# Side-chain replacements in a nanobody against a radical SAM domain

The target was the radical SAM core domain of tRNA-2-methylthio-N(6)-dimethylallyladenosine synthase from Malacoplasma penetrans.

Target sequence: RTNNLKGFVNVMYGCDKFCTYCIVPMTRGKIRSRRKEDILDEVHQMISEGYKEVTLIGQNVNSYGIDFDNGENYLFNNLLEDVAKTGIERVRFTTSNPWNFTRSIVDTMKKYPNIMPHIHLPIQSGDETILKKMNRPMKIGDYIDLVDYIRANIPNCSITTDLIVGFPNETKEQFNKTLELYKRIEFDNAFTFIYSKRDGTVAAIIPDEIPLSEKKERLQELNEMVKTFSKK

Starting nanobody, numbered sequentially along the chain: EVQLVESGGGVVQPGGSLRLSCAASGFVSDLYDMYWYRQAAGIERELIATIDIQGRTKYVDSVKGRFTISRDNSENTMYLQMNSLRAEDTGLYYCARSLIWTPFYAYWGQGTLVTVSS

Structure prediction before any mutation:
């Protein structure tokens, strides 16, 4: 019987973003990219052990290589290409912040058929004011343009995301912008969450005046939409 | 929608054992870190055990050596084996999981009650 082993390879460590609503205590740390030689040696070892699939993982893989200070211009698109060139049957990666997802990553995915056509591209909210409060400034138009570019260049690319309902002071109008974005993108799936600062260990300084019953109603409405567009 | 359901709680004598289960349904992924929390009456919810995507575990001192967290990705289920139970272990036990790229948000179960009494 054919070996279907799948494995994970960390490409970087650390998180360069401050979190105001984490589930577990964490401290901000510098991104530390692993050397490409170590990553490729690990992938070659996996191939020798019969692995068919590797998932390259990091908090934000799009930032791979920005911390190299040796004059090397070696970024995630270069690493992704080199991993694809090892000949492993299936290459995946997660996770990407949309604000620094470059078109060069899409170009690499297009070039190598063993890179699987799935991108997890978290957006959190369809409303720009809410995104700014989350310290994730992103123009929704730029997100849409990126997804349109991906789909124009990678046939049948699955796009998934993360969405939060009930972030402090989110209005119904702002929530509806998340639903509008979902329809516009036609996400293949989404991880959906209710915001609650009472569930975390992070100090919560933003007042949360949205009743839980309203957050649950929003989540139900969002999950109905997710179900509508789901391929599962 | 991801849903978590705990089971296996109950009443047990001091020194006894219980095994809690947390089954997940919905949009399934292996890329979760997983957690057990407990909440005694009048106290804030306390993280007691973690297990990451590679199976590495961490425990708070009060349960270390007595509790064992484990996961079965093929059954989309997480477990907490609780041995040598004490009266102070009484409380509502919640499972939680978070995606490895966003430890800021979690899915939570409804909780299962554990009562340790003589």
């Amino acid at each position: 019987r054919t070996n279907n082993l799948k494995g994970f390879v960390n490409v970087m460590y650390g998180c360069d973003k401050f979190c105001t609503y984490c589930i577990v205590p964490m401290t901000r740390g510098k991104i530390r990219s692993r050397r490409k030689e170590d990553i490729l040696d690990e992938v070659h070892q996996m191939i020798s052990e019969g692995y068919k699939e590797v998932t390259l993982i990091g908090q934000n893989v799009n930032s791979y290589g920005i911390d190299f200070d040796n004059g090397e211009n070696y970024l995630f698109n270069n690493l992704l290409e080199d991993v694809a060139k090892t000949g492993i049957e299936r290459v995946r990666f997660t996770t990407s912040n949309p604000w620094n997802f470059t078109r060069s990553i899409v170009d690499t995915m297009k070039k190598y058929p063993n890179i699987m056509p799935h991108i997890h591209l978290p957006i959190q909210s369809g409303d720009e004011t809410i995104l700014k409060k989350m310290n994730r400034p992103m123009k929704i138009g730029d997100y849409i343009d990126l997804v349109d570019y991906i789909r124009a260049n990678i046939p049948n690319c699955s796009i998934t995301t993360d969405l939060i309902v009930g972030f402090p002071n989110e209005t119904k109008e702002q929530f509806n912008k998340t639903l509008e974005l979902y329809k516009r993108i036609e996400f293949d799936n989404a991880f959906t969450f209710i915001y609650s600062k009472r569930d975390g260990t992070v100090a919560a300084i933003i007042p949360d005046e949205i009743p839980l019953s309203e957050k649950k109603e929003r989540l139900q409405e969002l999950n109905e939409m997710v179900k509508t567009f789901s391929k599962k | 929608e991801v849903q978590l359901v705990e089971s296996g709680g109950g009443v047990v004598q001091p020194g006894g054992s219980l095994r809690l289960s947390c089954a997940a349904s919905g949009f399934v992924s292996d890329l979760y870190d997983m957690y057990w929390y407990r909440q005694a009456a009048g106290i804030e919810r306390e993280l007691i055990a973690t297990i990451d995507i590679q199976g590495r575990t961490k425990y708070v001192d009060s349960v270390k050596g007595r509790f064992t967290i484990s996961r079965d990705n093929s059954e989309n289920t997480m477990y907490l084996q609780m041995n040598s139970l004490r009266a102070e272990d009484t409380g509502l036990y919640y499972c939680a999981r978070s995606l490895i790229w966003t430890p800021f948000y979690a899915y939570w179960g409804q909780g299962t009650l554990v009562t340790v009494s003589s």

All structures and binding changes were predicted by a computational model, and none was measured.

Round 1. Replacing binder tryptophan 101 with tyrosine and tyrosine 107 with histidine gave a predicted loss against the starting design, the first incumbent. In the binder's CDR3 loop, Trp101 had rested against target Thr94, Thr95, His120 and Phe191, with hydrogen bonds to His120 and Asp162. Binder Tyr107 had hydrogen-bonded to the backbone of target Thr192. The variant could not be placed reliably, and neither replacement could be blamed alone.

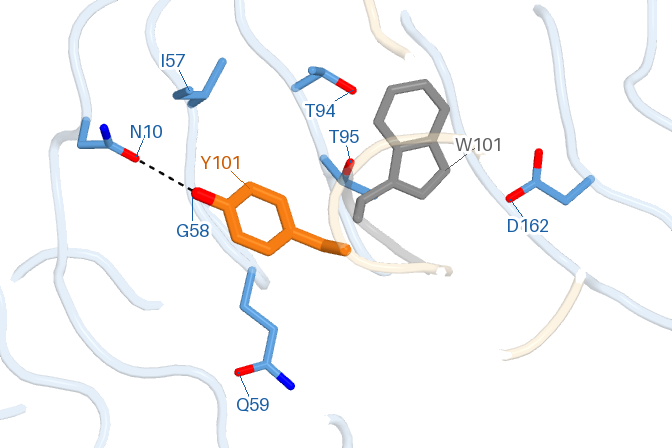
Binder tryptophan 101 to tyrosine near target Gln59, Thr94 and Asp162, with the old side chain gray, the new one orange and target residues blue. In every panel, a dashed line is a polar contact in that particular model; the text goes by what most predictions agree on, which may be fewer bonds.

Round 2. Changing binder tryptophan 101 to isoleucine rendered predicted binding far weaker than the incumbent's. No dependable pose emerged. Isoleucine is hydrophobic, but it lacks the broad indole ring and its hydrogen-bond donor, which probably suited the site around target His120 and Asp162.

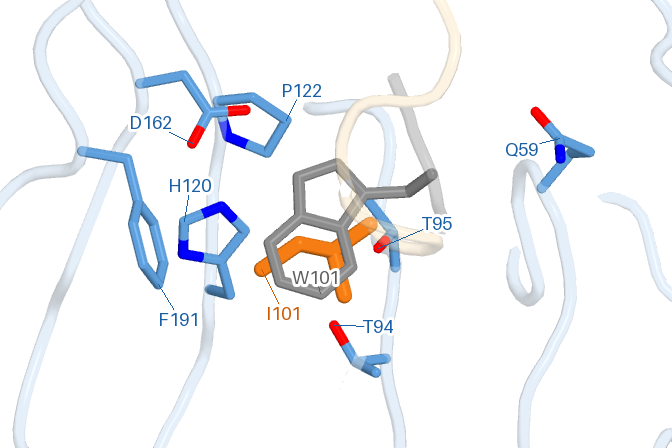
Binder tryptophan 101 to isoleucine, with target Thr94, His120, Asp162 and Phe191.

Round 3. With binder leucine 99 changed to valine and tryptophan 101 to tyrosine, the complex was expected to form less readily than with the incumbent. In CDR3, the shorter Val99 kept target Phe191 but lost Phe193. Binder Tyr101 left the tryptophan's site for target Ile57, Gly58 and Gln59, and hydrogen-bonded to Asn10. The pose shifted, and binder Tyr105 lost target Tyr21. The new contacts apparently did not make up for the old.

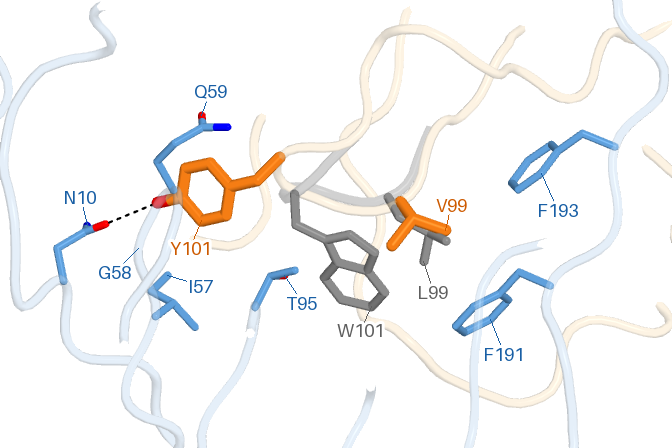
Binder leucine 99 to valine and tryptophan 101 to tyrosine, with target Asn10, Gln59, Phe191 and Phe193.

Round 4. Changing binder leucine 31 to tyrosine and phenylalanine 104 to tyrosine gave a complex predicted to be about as tight as the incumbent's. In CDR1, Tyr31 kept target Phe8 and added Thr55 and Thr94. In CDR3, Tyr104 met target Cys19, Tyr21 and Cys22, as phenylalanine had. Binder Asp30 gained target Phe8, while binder Tyr105 lost target Tyr21. These changes may have offset one another, and the incumbent stayed.

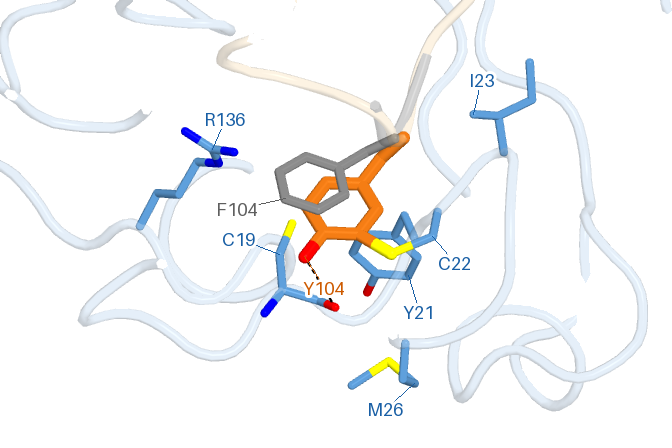
Binder phenylalanine 104 to tyrosine, beside target Cys19, Tyr21 and Cys22.

Round 5. With glutamine 54 changed to aspartate and tryptophan 101 to threonine, the binder was predicted to stick far worse than the incumbent. Its pose was uncertain. Gln54, in CDR2, had only grazed target Asn10, so the loss of the binder's large indole ring was the likelier cause, although the added negative charge could have contributed.

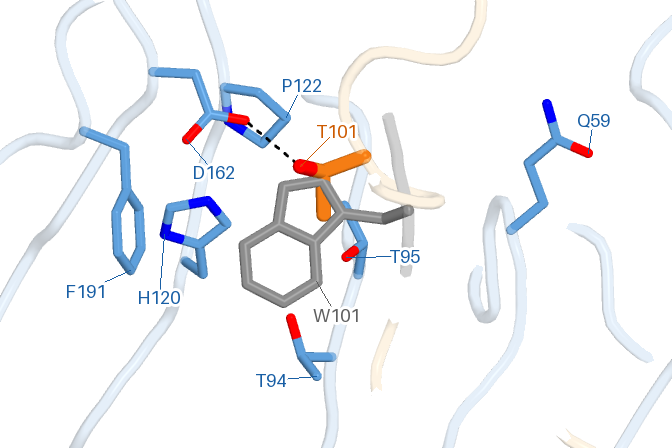
Binder tryptophan 101 to threonine, with target Thr95, His120, Asp162 and Phe191.

Round 6. Changing binder serine 29 to threonine and tyrosine 107 to phenylalanine brought a large predicted impairment relative to the incumbent. Ser29, in CDR1, had touched target Phe191, where an extra methyl group might not fit. Binder Phe107 lacked the hydroxyl needed for the hydrogen bond to the backbone of target Thr192. With paired replacements and no trustworthy pose, both explanations remained open.

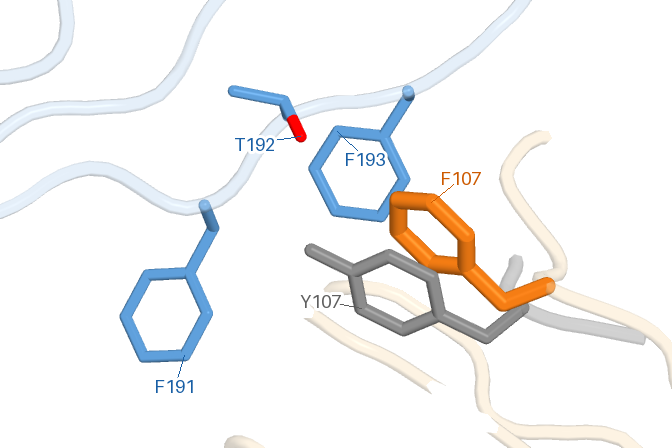
Binder tyrosine 107 to phenylalanine, laid onto the earlier design's pose beside target Phe191, Thr192 and Phe193.

Round 7. The computed outcome for binder leucine 31 to serine, compared with the incumbent, was a loss. The leucine had leaned on Phe8 in a target strand. The variant's placement was unresolved, but a small polar side chain would probably cover that aromatic ring less well than leucine or tyrosine.

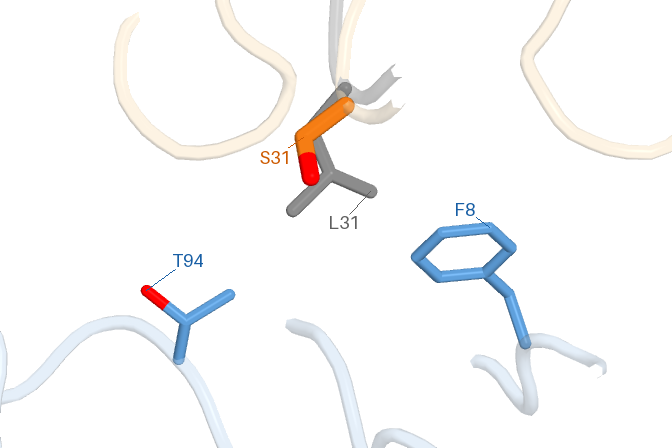
Binder leucine 31 to serine, with target Phe8 and Thr94.

Round 8. Changing binder threonine 102 to leucine made predicted binding stronger than the incumbent's. This CDR3 threonine had scarcely reached target Asp162, whereas leucine lay against both Asp162 and Phe193. The pose shifted, bringing binder Phe27, Asp30 and Leu31 against target Thr160, Phe8 and Thr94, respectively. Binder Tyr35 lost target Val24, and hydrogen bonds disappeared between binder Trp101 and target His120 and between the backbones of binder Pro103 and target Ile23. Better nonpolar coverage of the target's strands plausibly outweighed these losses. The variant became the incumbent.

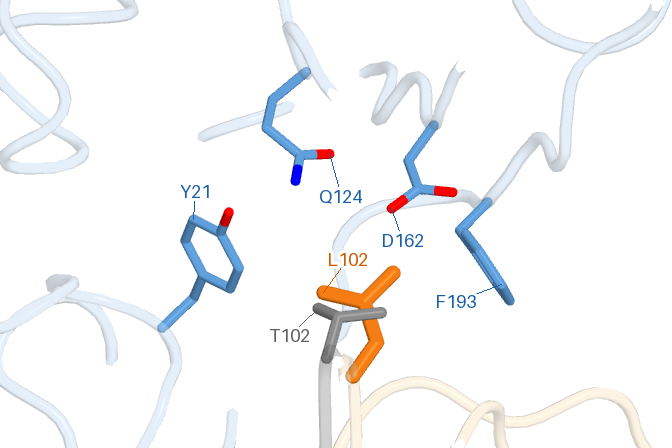
Binder threonine 102 to leucine, with target Asp162 and Phe193.

Round 9. With binder tryptophan 101 changed to phenylalanine and phenylalanine 104 to glycine, the complex was expected to form less readily than with the new incumbent. Binder Phe101 kept target Thr94 but otherwise moved to Ile57, Gly58 and Gln59, bonding to the last through its own backbone. The hydrogen bond to target Asp162 was gone. Binder Gly104 retained a backbone hydrogen bond to target Arg198 but gave up packing against Ile23 and Arg198, and binder Ile100 lost target Ile57. Either replacement could have been costly.

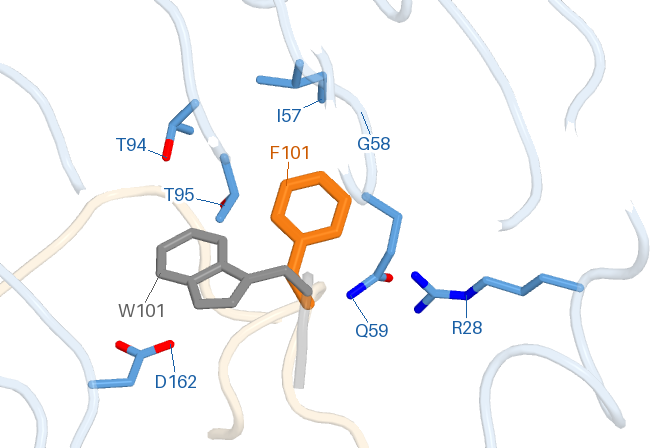
Binder tryptophan 101 to phenylalanine, with target Ile57, Gln59, Thr94 and Asp162.

Round 10. Changing binder tyrosine 32 to phenylalanine gave a complex modelled as tighter than the incumbent's. In CDR1, tyrosine had only brushed target Phe191. Phenylalanine settled against it, as did Val2 of the binder's framework. Removing the polar hydroxyl probably allowed closer hydrophobic packing. The replacement was carried forward.

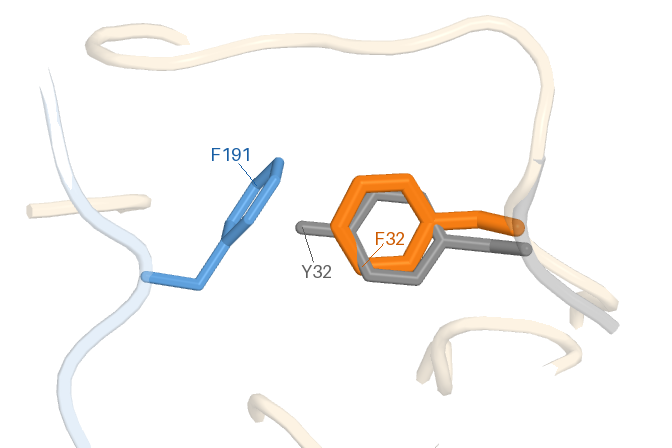
Binder tyrosine 32 to phenylalanine, beside target Phe191.

Round 11. With phenylalanine 104 changed to serine and alanine 106 to lysine, the binder was predicted to stick better than the incumbent. Binder Ser104 touched target Arg198, as phenylalanine had. Nearby in CDR3, Ala106 had skimmed target Phe193, while lysine found no lasting partner on the target. The contacts did not explain the gain, and neither replacement could be credited alone. Both were carried forward.

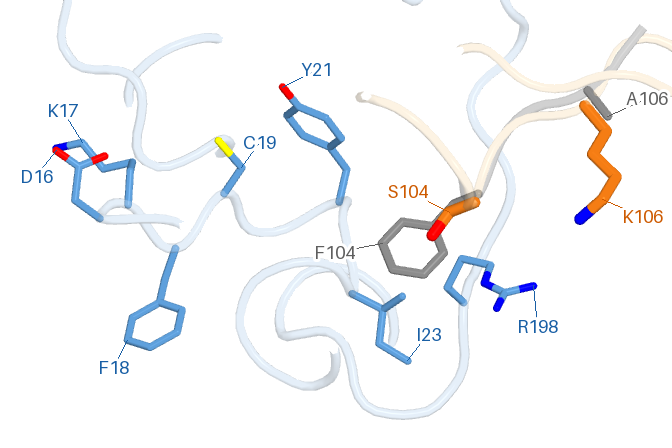
Binder phenylalanine 104 to serine and alanine 106 to lysine, with target Tyr21, Ile23 and Arg198.

Round 12. Returning binder phenylalanine 32 to tyrosine was a predicted impairment relative to the incumbent. Target Phe191 lost binder Val2 and was left with only a glancing contact from binder Tyr32. Binder Tyr105 also lost target Ser196. This reversal supported the inference that the hydroxyl hindered packing here.

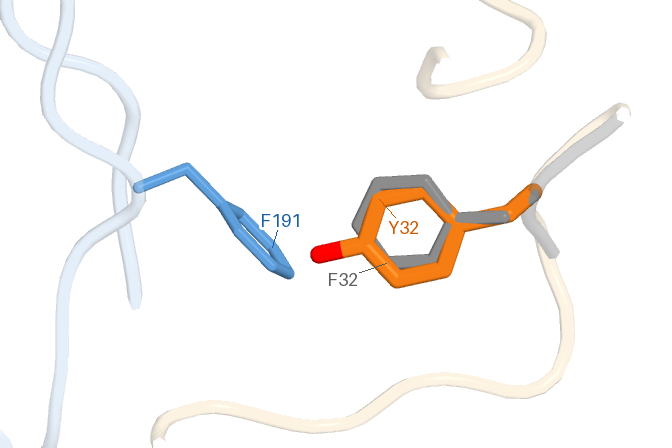
Binder phenylalanine 32 to tyrosine, beside target Phe191.

Round 13. For binder leucine 31 to isoleucine and serine 104 to methionine, the computed outcome against the incumbent was a loss. Binder Met104 reached target Cys22 and Ile23 as well as Arg198, to which its backbone hydrogen-bonded, and binder Ile53 gained target Ile57. However, binder Ile31 hardly met target Phe8 and Thr94, which leucine had covered, and binder Trp101 lost target Phe191. Isoleucine's branching near the backbone may have fitted poorly, though its effect was not isolated.

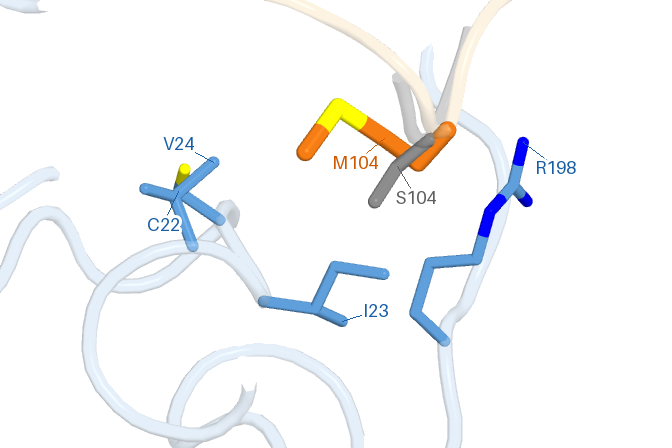
Binder serine 104 to methionine, with target Cys22, Ile23 and Arg198.

Round 14. Changing binder isoleucine 53 to valine and serine 104 to isoleucine rendered predicted binding weaker than the incumbent's. In CDR2, Val53 still touched target Phe8. Binder Ile104 exchanged target Arg198 for Cys22 and Ile23, and binder Trp101 added packing against target Asp162. Either that exchange or the smaller side chain at binder position 53 might have been responsible.

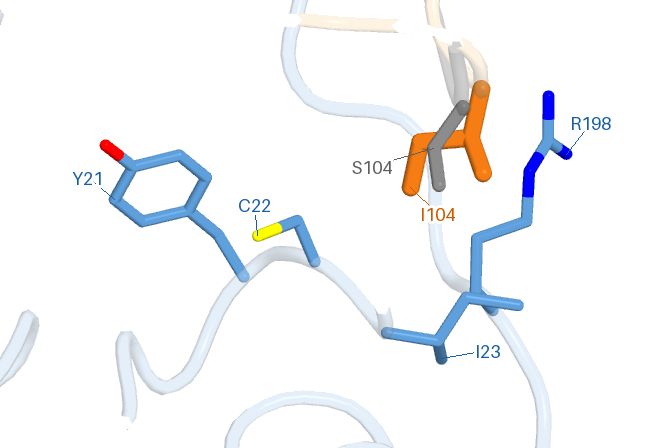
Binder serine 104 to isoleucine, with target Cys22, Ile23 and Arg198.

The best design overall came from round 11 and was predicted to bind far better than the start, with a confidently modelled interface. It carried tyrosine 32 to phenylalanine, threonine 102 to leucine, phenylalanine 104 to serine and alanine 106 to lysine.

Final sequence: EVQLVESGGGVVQPGGSLRLSCAASGFVSDLFDMYWYRQAAGIERELIATIDIQGRTKYVDSVKGRFTISRDNSENTMYLQMNSLRAEDTGLYYCARSLIWLPSYKYWGQGTLVTVSS

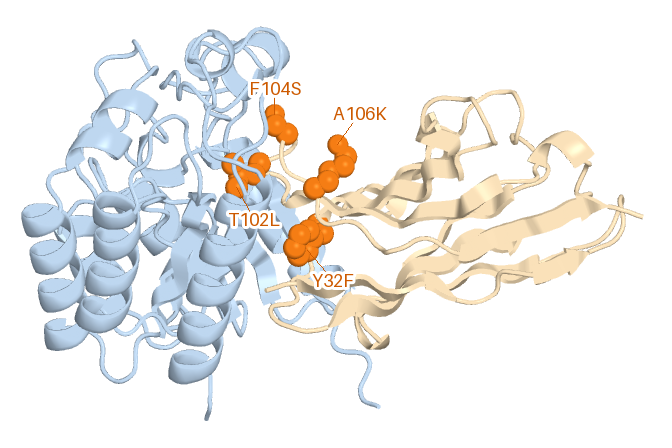
The whole final complex, with the target pale blue, the binder pale orange and the side chains that differ from the start as orange spheres.

The predictions favored a binder that covered the target's strands with hydrophobic side chains. Binder Val2, Phe27, Phe32, Leu99 and Trp101 gathered around target Phe191, while binder Leu99, Leu102, Tyr105 and Tyr107 met target Phe193. Single replacements supported phenylalanine over tyrosine at binder position 32, leucine over threonine at 102, and leucine over serine at 31, opposite target Phe8. At binder position 101 the predictions favored tryptophan, which combined broad packing with a hydrogen bond to target Asp162, and every variant without it fared worse.

Paired replacements argued more tentatively for keeping binder Leu99, Ile53 and Tyr107, the last with its hydrogen bond to the backbone of target Thr192. Serine sufficed at binder position 104, where variants with larger nonpolar side chains reached the target's Cys22 and Ile23 without a net predicted gain. The clearest changes to avoid in the binder were removing the indole at 101, adding a hydroxyl to the ring at 32, and placing a small polar residue at 31.